Engineer: The target is a VOC domain-containing protein: MILPVRDPAASAAFYQRLGFRLGRSAAGLATVSLNWFWLEFVVGEPIPSTAALAIRAGDLKSLVDEFLDAGMDAHLVGELGPTGPGRIGIRLVDPDGYQLELFNS

The starting minibinder is: DLTIYITATLEGLQQFSITEAQRAELARMSDDEAGRLLQRLLRERYHSDNIRVVWRRDPRTGDVTVFIEIDLSAANN

Predicted structure:
Amino acid sequence: MILPVRDPAASAAFYQRLGFRLGRSAAGLATVSLNWFWLEFVVGEPIPSTAALAIRAGDLKSLVDEFLDAGMDAHLVGELGPTGPGRIGIRLVDPDGYQLELFNS
Amino acid sequence: DLTIYITATLEGLQQFSITEAQRAELARMSDDEAGRLLQRLLRERYHSDNIRVVWRRDPRTGDVTVFIEIDLSAANN
Repeated sequence: MILPVRDPAASAAFYQRLGFRLGRSAAGLATVSLNWFWLEFVVGEPIPSTAALAIRAGDLKSLVDEFLDAGMDAHLVGELGPTGPGRIGIRLVDPDGYQLELFNS
Repeated sequence: DLTIYITATLEGLQQFSITEAQRAELARMSDDEAGRLLQRLLRERYHSDNIRVVWRRDPRTGDVTVFIEIDLSAANN
């Protein structure tokens, strides 16, 4: 999945805090992966309204606490709570406005 | 369990290297046909059968929403 971003290294660092593994890192390009699925950050104009990710993750409380402790509360959208039927999650915004949700059901 | 859910617009499919021509072709299909073709294209791109696609057109607006489910916890076939 390709994400046009302002700073690929900054994007990769953000997603690594979510449990993605760093792949390649070069000028104008970075990649992160979860198993065989990967994100490609390329230098370009962001398009944050065209797709959104939701990822099943454990221990959402610890993740939220880590973000608050790191002063990254600007990346949290609302609070940990219901996000759909039988679904508890937290909504995030990345450095370029790309939206994602981490949830546990 | 590790599952990724993606909700995309028709334009958002460019983030999966789906060309403008391919998006135009998909938009002329029925929802079921478009969903099956896009699912095949994504399974080929990621070399995995653990991808499901639902294609929905809003009958009121004509707007397309694509739901993609990626199951990373299952063994890759």

Analyst: The structures and binding effects discussed here may be plausible, but all are computed rather than measured.

Engineer: Does L2F+Y46E in the binder weaken or strengthen its association with the target?

Analyst: It weakens the predicted association greatly. Binder Y46 rests against target W36, F37 and W38 and hydrogen-bonds to the backbone of target M1; glutamate does none of this. Binder F2 gains packing against target L34 and A57, but losing the tyrosine probably outweighs that. The starting design remains the parent.

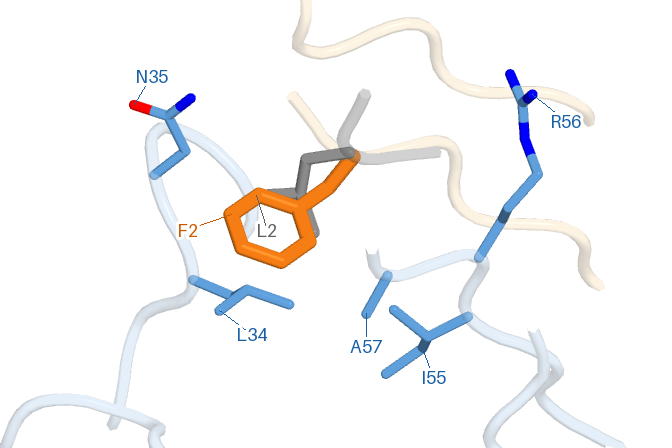
L2F near target L34, N35 and A57, with the old side chain gray, the new one orange and target residues blue. Each close-up shows one of several predicted models, with close polar atoms joined by dashes; the text counts only contacts that most of the models share.

Engineer: L2F+R45H+S48Y+L72W would impair recognition of the target. True?

Analyst: True, predicted recognition is impaired. The new F2, Y48 and W72 all find contacts along target L34 to F37. However, H45 loses the salt bridge to target E40, W72 loses the backbone hydrogen bond to target N35, and binder Y46 lets go of target M1, W36 and F37. The added bulk may displace that tyrosine.

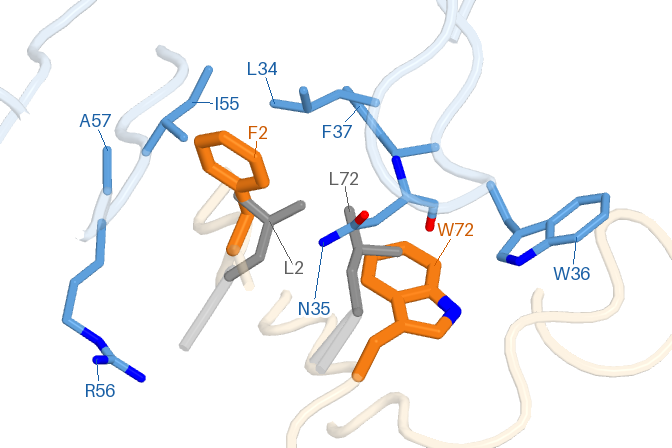
L72W and L2F with target L34, N35, W36 and F37.

Engineer: Is A8R+I70L expected to keep, gain or lose binding?

Analyst: It is expected to lose a great deal. Binder L70 still meets target W36 and F37. R8 reaches beyond target A51 to M1 and T50, bonding to the T50 backbone, while binder T9 loses its hydrogen bonds and packing there. Arginine may be competing with its own neighbour.

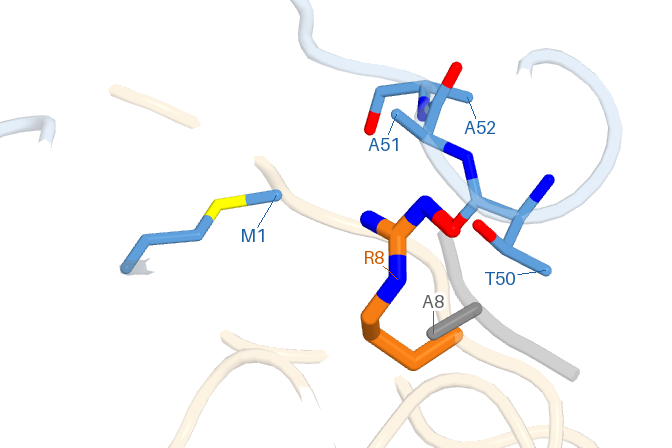
A8R beside target M1, T50, A51 and A52.

Engineer: How does I6V+A8Y+F16Y+L72I affect recognition?

Analyst: Predicted recognition suffers badly. The shorter V6 no longer reaches target F37, Y8 adds target M1, and Y16 moves from M1 to target I2, P4 and T50. Binder T9, Q14 and Q15 each lose some contact, suggesting that the tyrosines crowd this region. I72 keeps leucine's contacts.

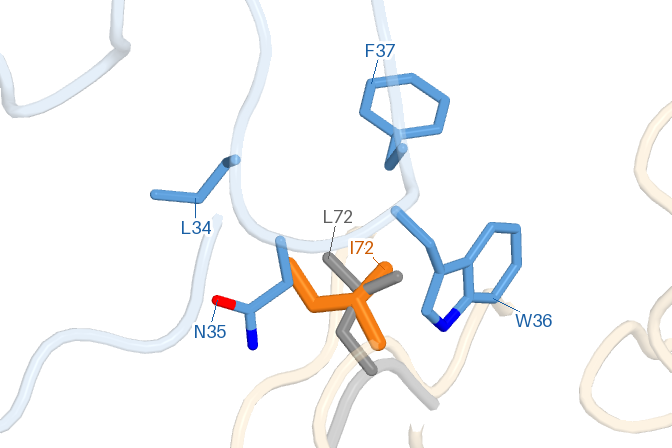
L72I beside target L34, N35, W36 and F37.

Engineer: In which direction does I4Y+A8D+T9I+Q15M shift affinity?

Analyst: Sharply downward in the prediction, and the binder sits differently. Y4 loses target F37 and I55, D8 loses target A51, and I9 gives up the hydrogen bonds to target T50. M15 keeps none of glutamine's contacts with target M1, I2, I47 and T50. With the whole pose changed, no single mutation can be blamed.

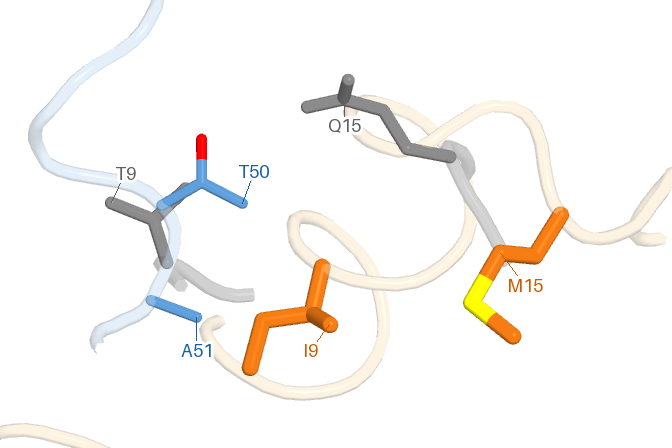
Q15M and T9I near target T50 and A51, with the old binder laid onto the new pose.

Engineer: Would you expect Q14Y+S48P to help the binder engage?

Analyst: No, it is predicted to hinder engagement. Y14 keeps target I47 and adds P4, but target W36 loses contact with binder positions 46, 48 and 51. Proline restricts the backbone and may reshape the loop that holds this tryptophan.

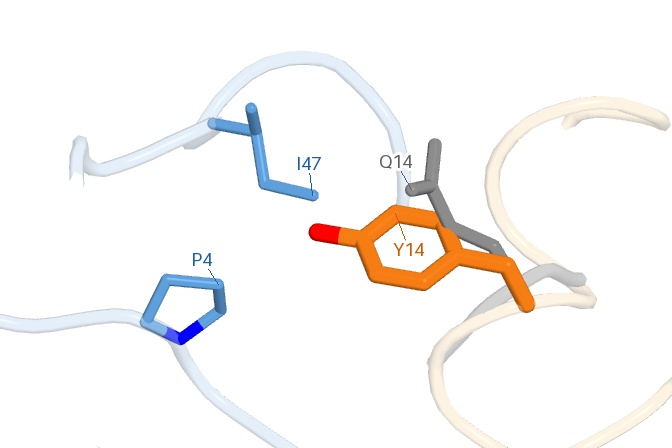
Q14Y with target P4 and I47.

Engineer: Does D1N+G12A+R45M+N76L weaken or strengthen the association?

Analyst: It weakens the modelled association. Uncharged M45 cannot form the salt bridge to target E40. A12 gains packing against target T50, but binder A8 loses target A51. Binder positions 1 and 76 have little contact before or after.

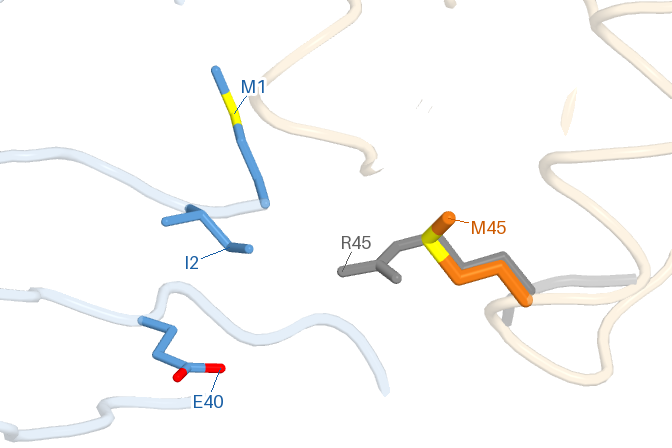
R45M with target M1, I2 and E40.

Engineer: E11F+L72I would impair recognition. True?

Analyst: Not true; predicted recognition stays about level. F11 lies against target T50 as glutamate does, and I72 preserves leucine's contacts while adding packing against target N35. The ring at binder position 11 offers no evident advantage, and the parent stays.

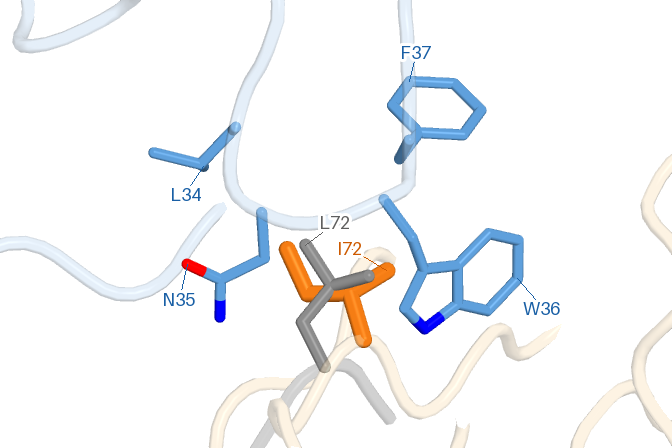
L72I with target L34, N35, W36 and F37.

Engineer: Should F16Y+S17A+R45Y+D71A keep, gain or lose binding?

Analyst: A large loss is predicted. Y45 trades the salt bridge to target E40 for packing against target W38, while binder positions 17 and 71 have little contact to lose. Y16 still meets target M1, but binder A8 loses target A51, and binder Q15 loses target I47 and a hydrogen bond to I2. As in the earlier F16Y round, the added hydroxyl may disturb its neighbours.

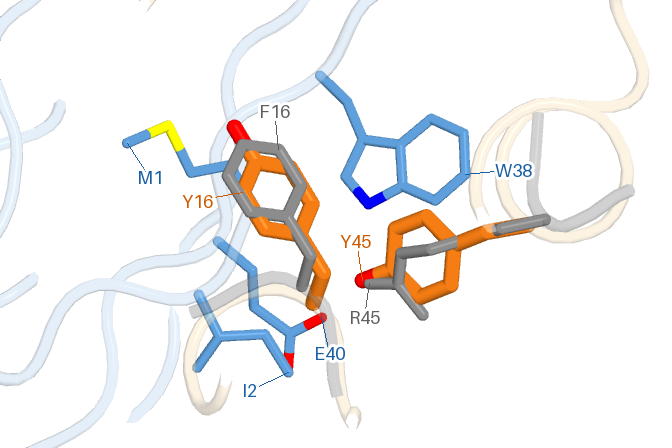
R45Y and F16Y with target M1, I2, W38 and E40.

Engineer: What does Y5L+T7F do to recognition?

Analyst: Predicted recognition looks essentially the same, so neither is kept. Binder positions 5 and 7 still pair with target A54 and A52 through backbone hydrogen bonds, and L5 still touches target F103. Strand pairing uses the main chain, which may explain the tolerance.

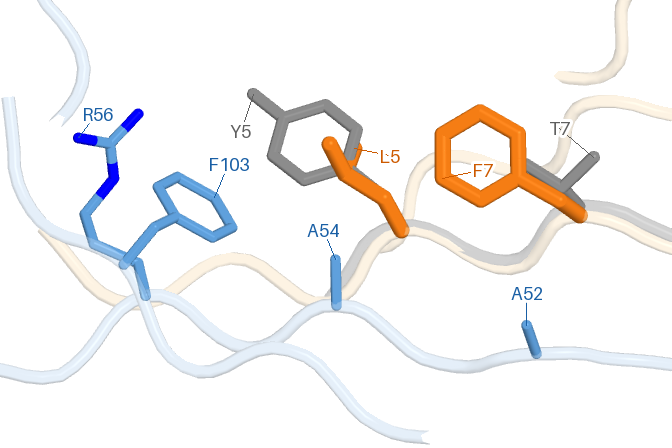
Y5L and T7F with target A52, A54 and F103.

Engineer: Predict which way T9N+Q15L shifts affinity.

Analyst: Upward; affinity is expected to rise. L15 gives up glutamine's side-chain hydrogen bonds but keeps the backbone bond to target I2 and nestles among target M1, L3 and I47. That hydrophobic patch plausibly suits leucine. N9 loses a side-chain bond to target T50 but retains backbone pairing and packing. Both mutations enter the new parent, their separate contributions unknown.

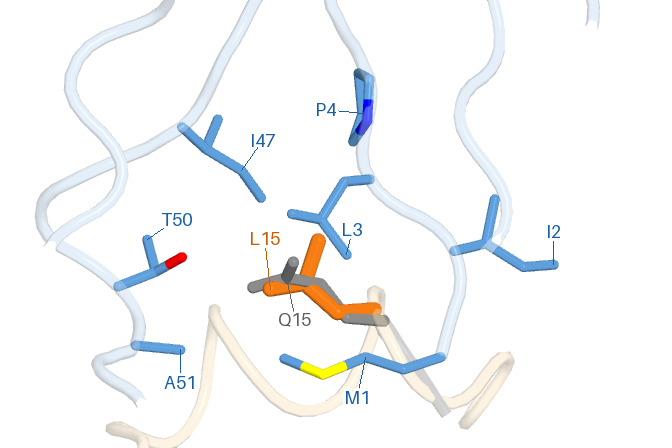
Q15L among target M1, I2, L3 and I47.

Engineer: Would T3F+E11A+S17G+H47R help this parent engage?

Analyst: No, modelled engagement seems unaffected. F3 keeps the backbone bond to target R56, A11 only grazes target T50, and neither G17 nor R47 makes lasting contact. The packing of binder E11 against T50 appears dispensable. The parent is unchanged.

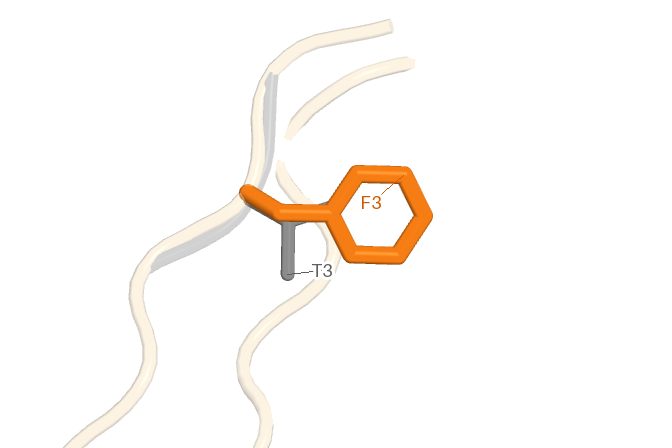
T3F, with no target residue close enough to be drawn.

Engineer: Does A8I+L72A weaken or strengthen the association?

Analyst: It strengthens the predicted association, and both are carried forward. I8 offers target A51 more hydrophobic surface than alanine does. A72 sheds packing against target L34, W36 and F37 but keeps its backbone bond to N35. A snugger fit at binder position 8 is plausible, though neither mutation is tested alone.

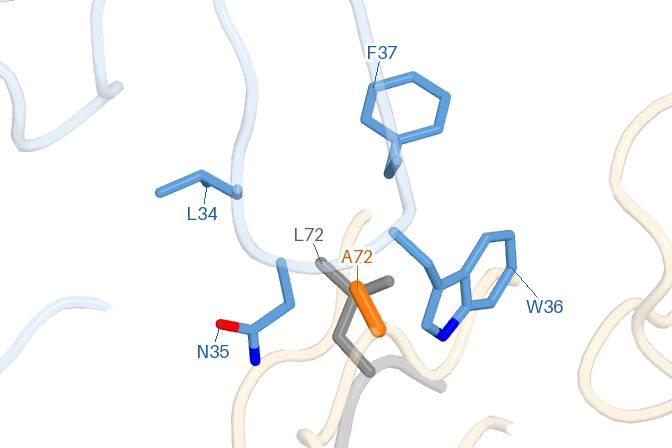
L72A beside target L34, N35, W36 and F37.

Engineer: D1W+I8H would impair recognition. True?

Analyst: True, and the predicted damage is large. W1 only brushes target R56, as aspartate does. H8 loses close contact with target A51, and binder I6 loses target F37. Given the rounds with arginine, tyrosine and aspartate, binder position 8 seems to prefer an aliphatic side chain.

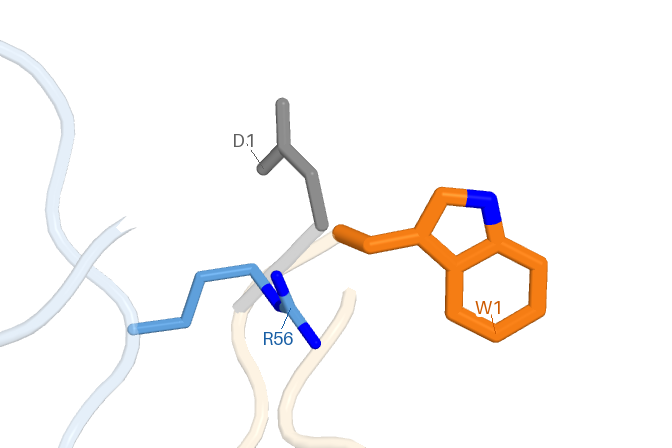
D1W near target R56.

Engineer: Is R45Q+Y46R likely to keep, gain or lose binding?

Analyst: It is predicted to lose binding. Binder R45 has only marginal contact in this parent, so Q45 probably matters less. R46 merely skims target M1, W36, F37 and W38, where tyrosine is well seated, and binder T3 loses its bond to target R56. Neither charge tried at position 46 seems to replace the ring.

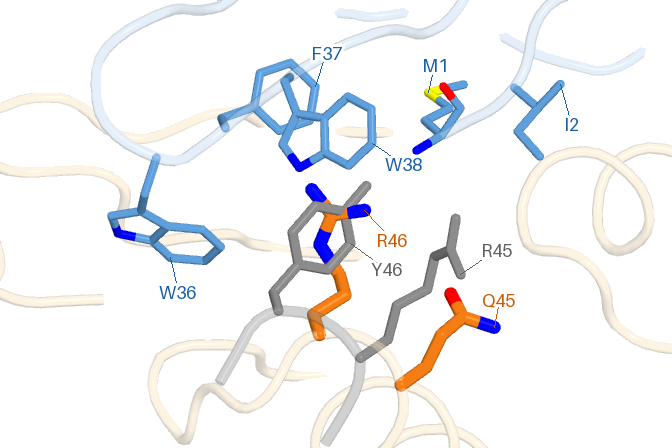
Y46R and R45Q with target M1, W36, F37 and W38.

Engineer: Help me understand the effect of I6M+T7W+E11S+A72H on recognition.

Analyst: Computed recognition suffers greatly. M6 keeps target M1 and F37, W7 adds packing against target A52 and A54, and H72 hydrogen-bonds to target N35 and W36. S11 loosens from target T50, but alanine does so without evident cost. The contacts do not explain this drop.

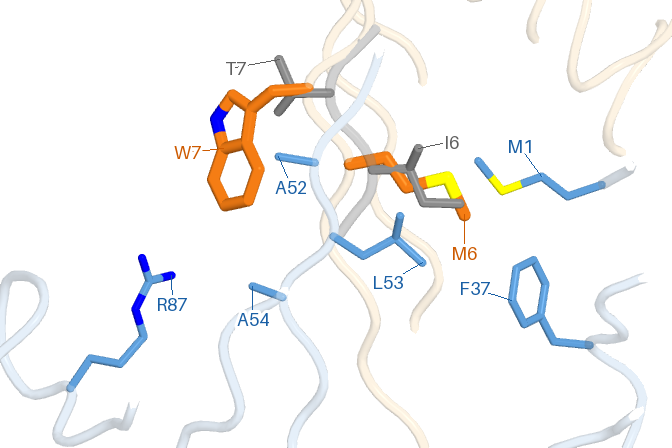
T7W and I6M with target M1, F37, A52 and A54.

Engineer: Which way does L2K+S48F move affinity?

Analyst: Predicted affinity falls steeply. K2 and F48 still touch target L34 and W36 respectively, but binder T3 loses its backbone bond to target R56, and binder Y46 loses target F37. The harm may be indirect, passed on through neighbouring residues.

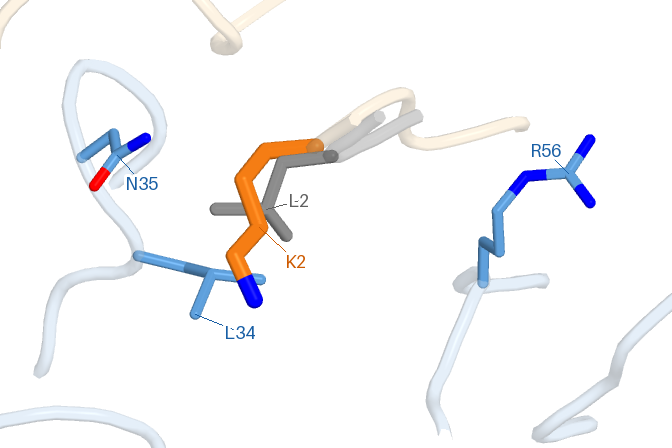
L2K near target L34, N35 and R56.

Engineer: Would you expect A27E+E44R+R45Y+A75D to help engagement?

Analyst: Yes, it is predicted to help, and this becomes the parent. Y45 replaces a loosely engaged arginine, lying against target W38 and hydrogen-bonding to the backbone of target M1. Binder N9 also gains a bond to the backbone of target S49. The other mutations make no lasting contact, so Y45 is the likeliest contributor, though it is not isolated. Its earlier, losing round has different companions and a salt bridge to sacrifice.

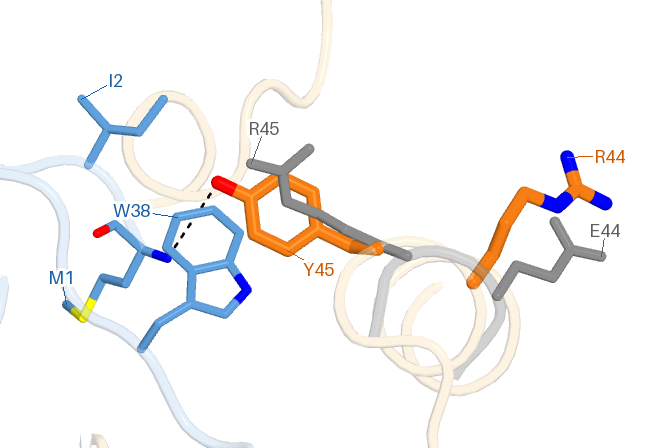
R45Y and E44R with target M1, I2 and W38.

Engineer: Does L15F+Y45W weaken or strengthen the association?

Analyst: It weakens the modelled association. F15 touches more of the target, adding P4, T50 and A51 and packing against I2, but binder N9 loses its bond to target S49. W45 keeps target W38 and adds I2, yet loses the bond to M1. The extra packing apparently fails to repay those hydrogen bonds.

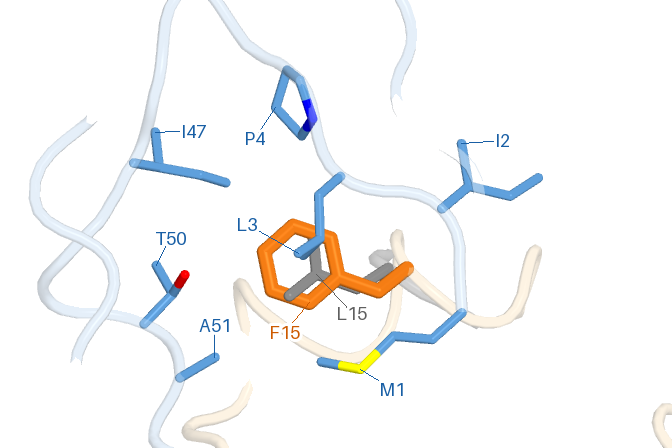
L15F among target M1, I2, L3, P4, I47, T50 and A51.

Engineer: Which design is best overall?

Analyst: The one carrying A8I+T9N+Q15L+A27E+E44R+R45Y+L72A+A75D, which is predicted to bind far better than the start and has a confidently modelled interface: DLTIYITINLEGLQLFSITEAQRAELERMSDDEAGRLLQRLLRRYYHSDNIRVVWRRDPRTGDVTVFIEIDASADNN

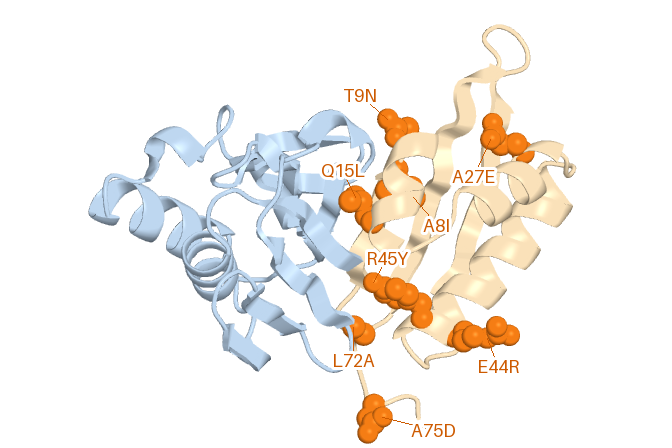
The final complex, with the target pale blue, the binder pale orange and side chains that differ from the start as orange spheres.

Engineer: What does this target want from a binder?

Analyst: The predictions favor a binder whose positions 3, 5, 7 and 9 pair through the backbone with target R56, A54, A52 and T50. Those side chains can vary somewhat. Between them, isoleucines at binder positions 4, 6 and 8 cover target I55, F37, M1 and A51.

They also favor leucine at binder position 15 against target M1, L3 and I47, with phenylalanine beside it at 16. Tyrosines at binder positions 45 and 46 combine ring packing along target W36 to W38 with hydrogen bonds to the M1 backbone. Binder S48, I51 and I70 surround target W36, and alanine suffices at binder position 72.

Because the mutations come in groups, the cautions are inferences: avoid charge at binder position 46, charged or aromatic residues at 8, tyrosine at 16, and proline or large rings at 48. The predictions favor added packing only when the strand pairing and the seating of binder Y46 survive it.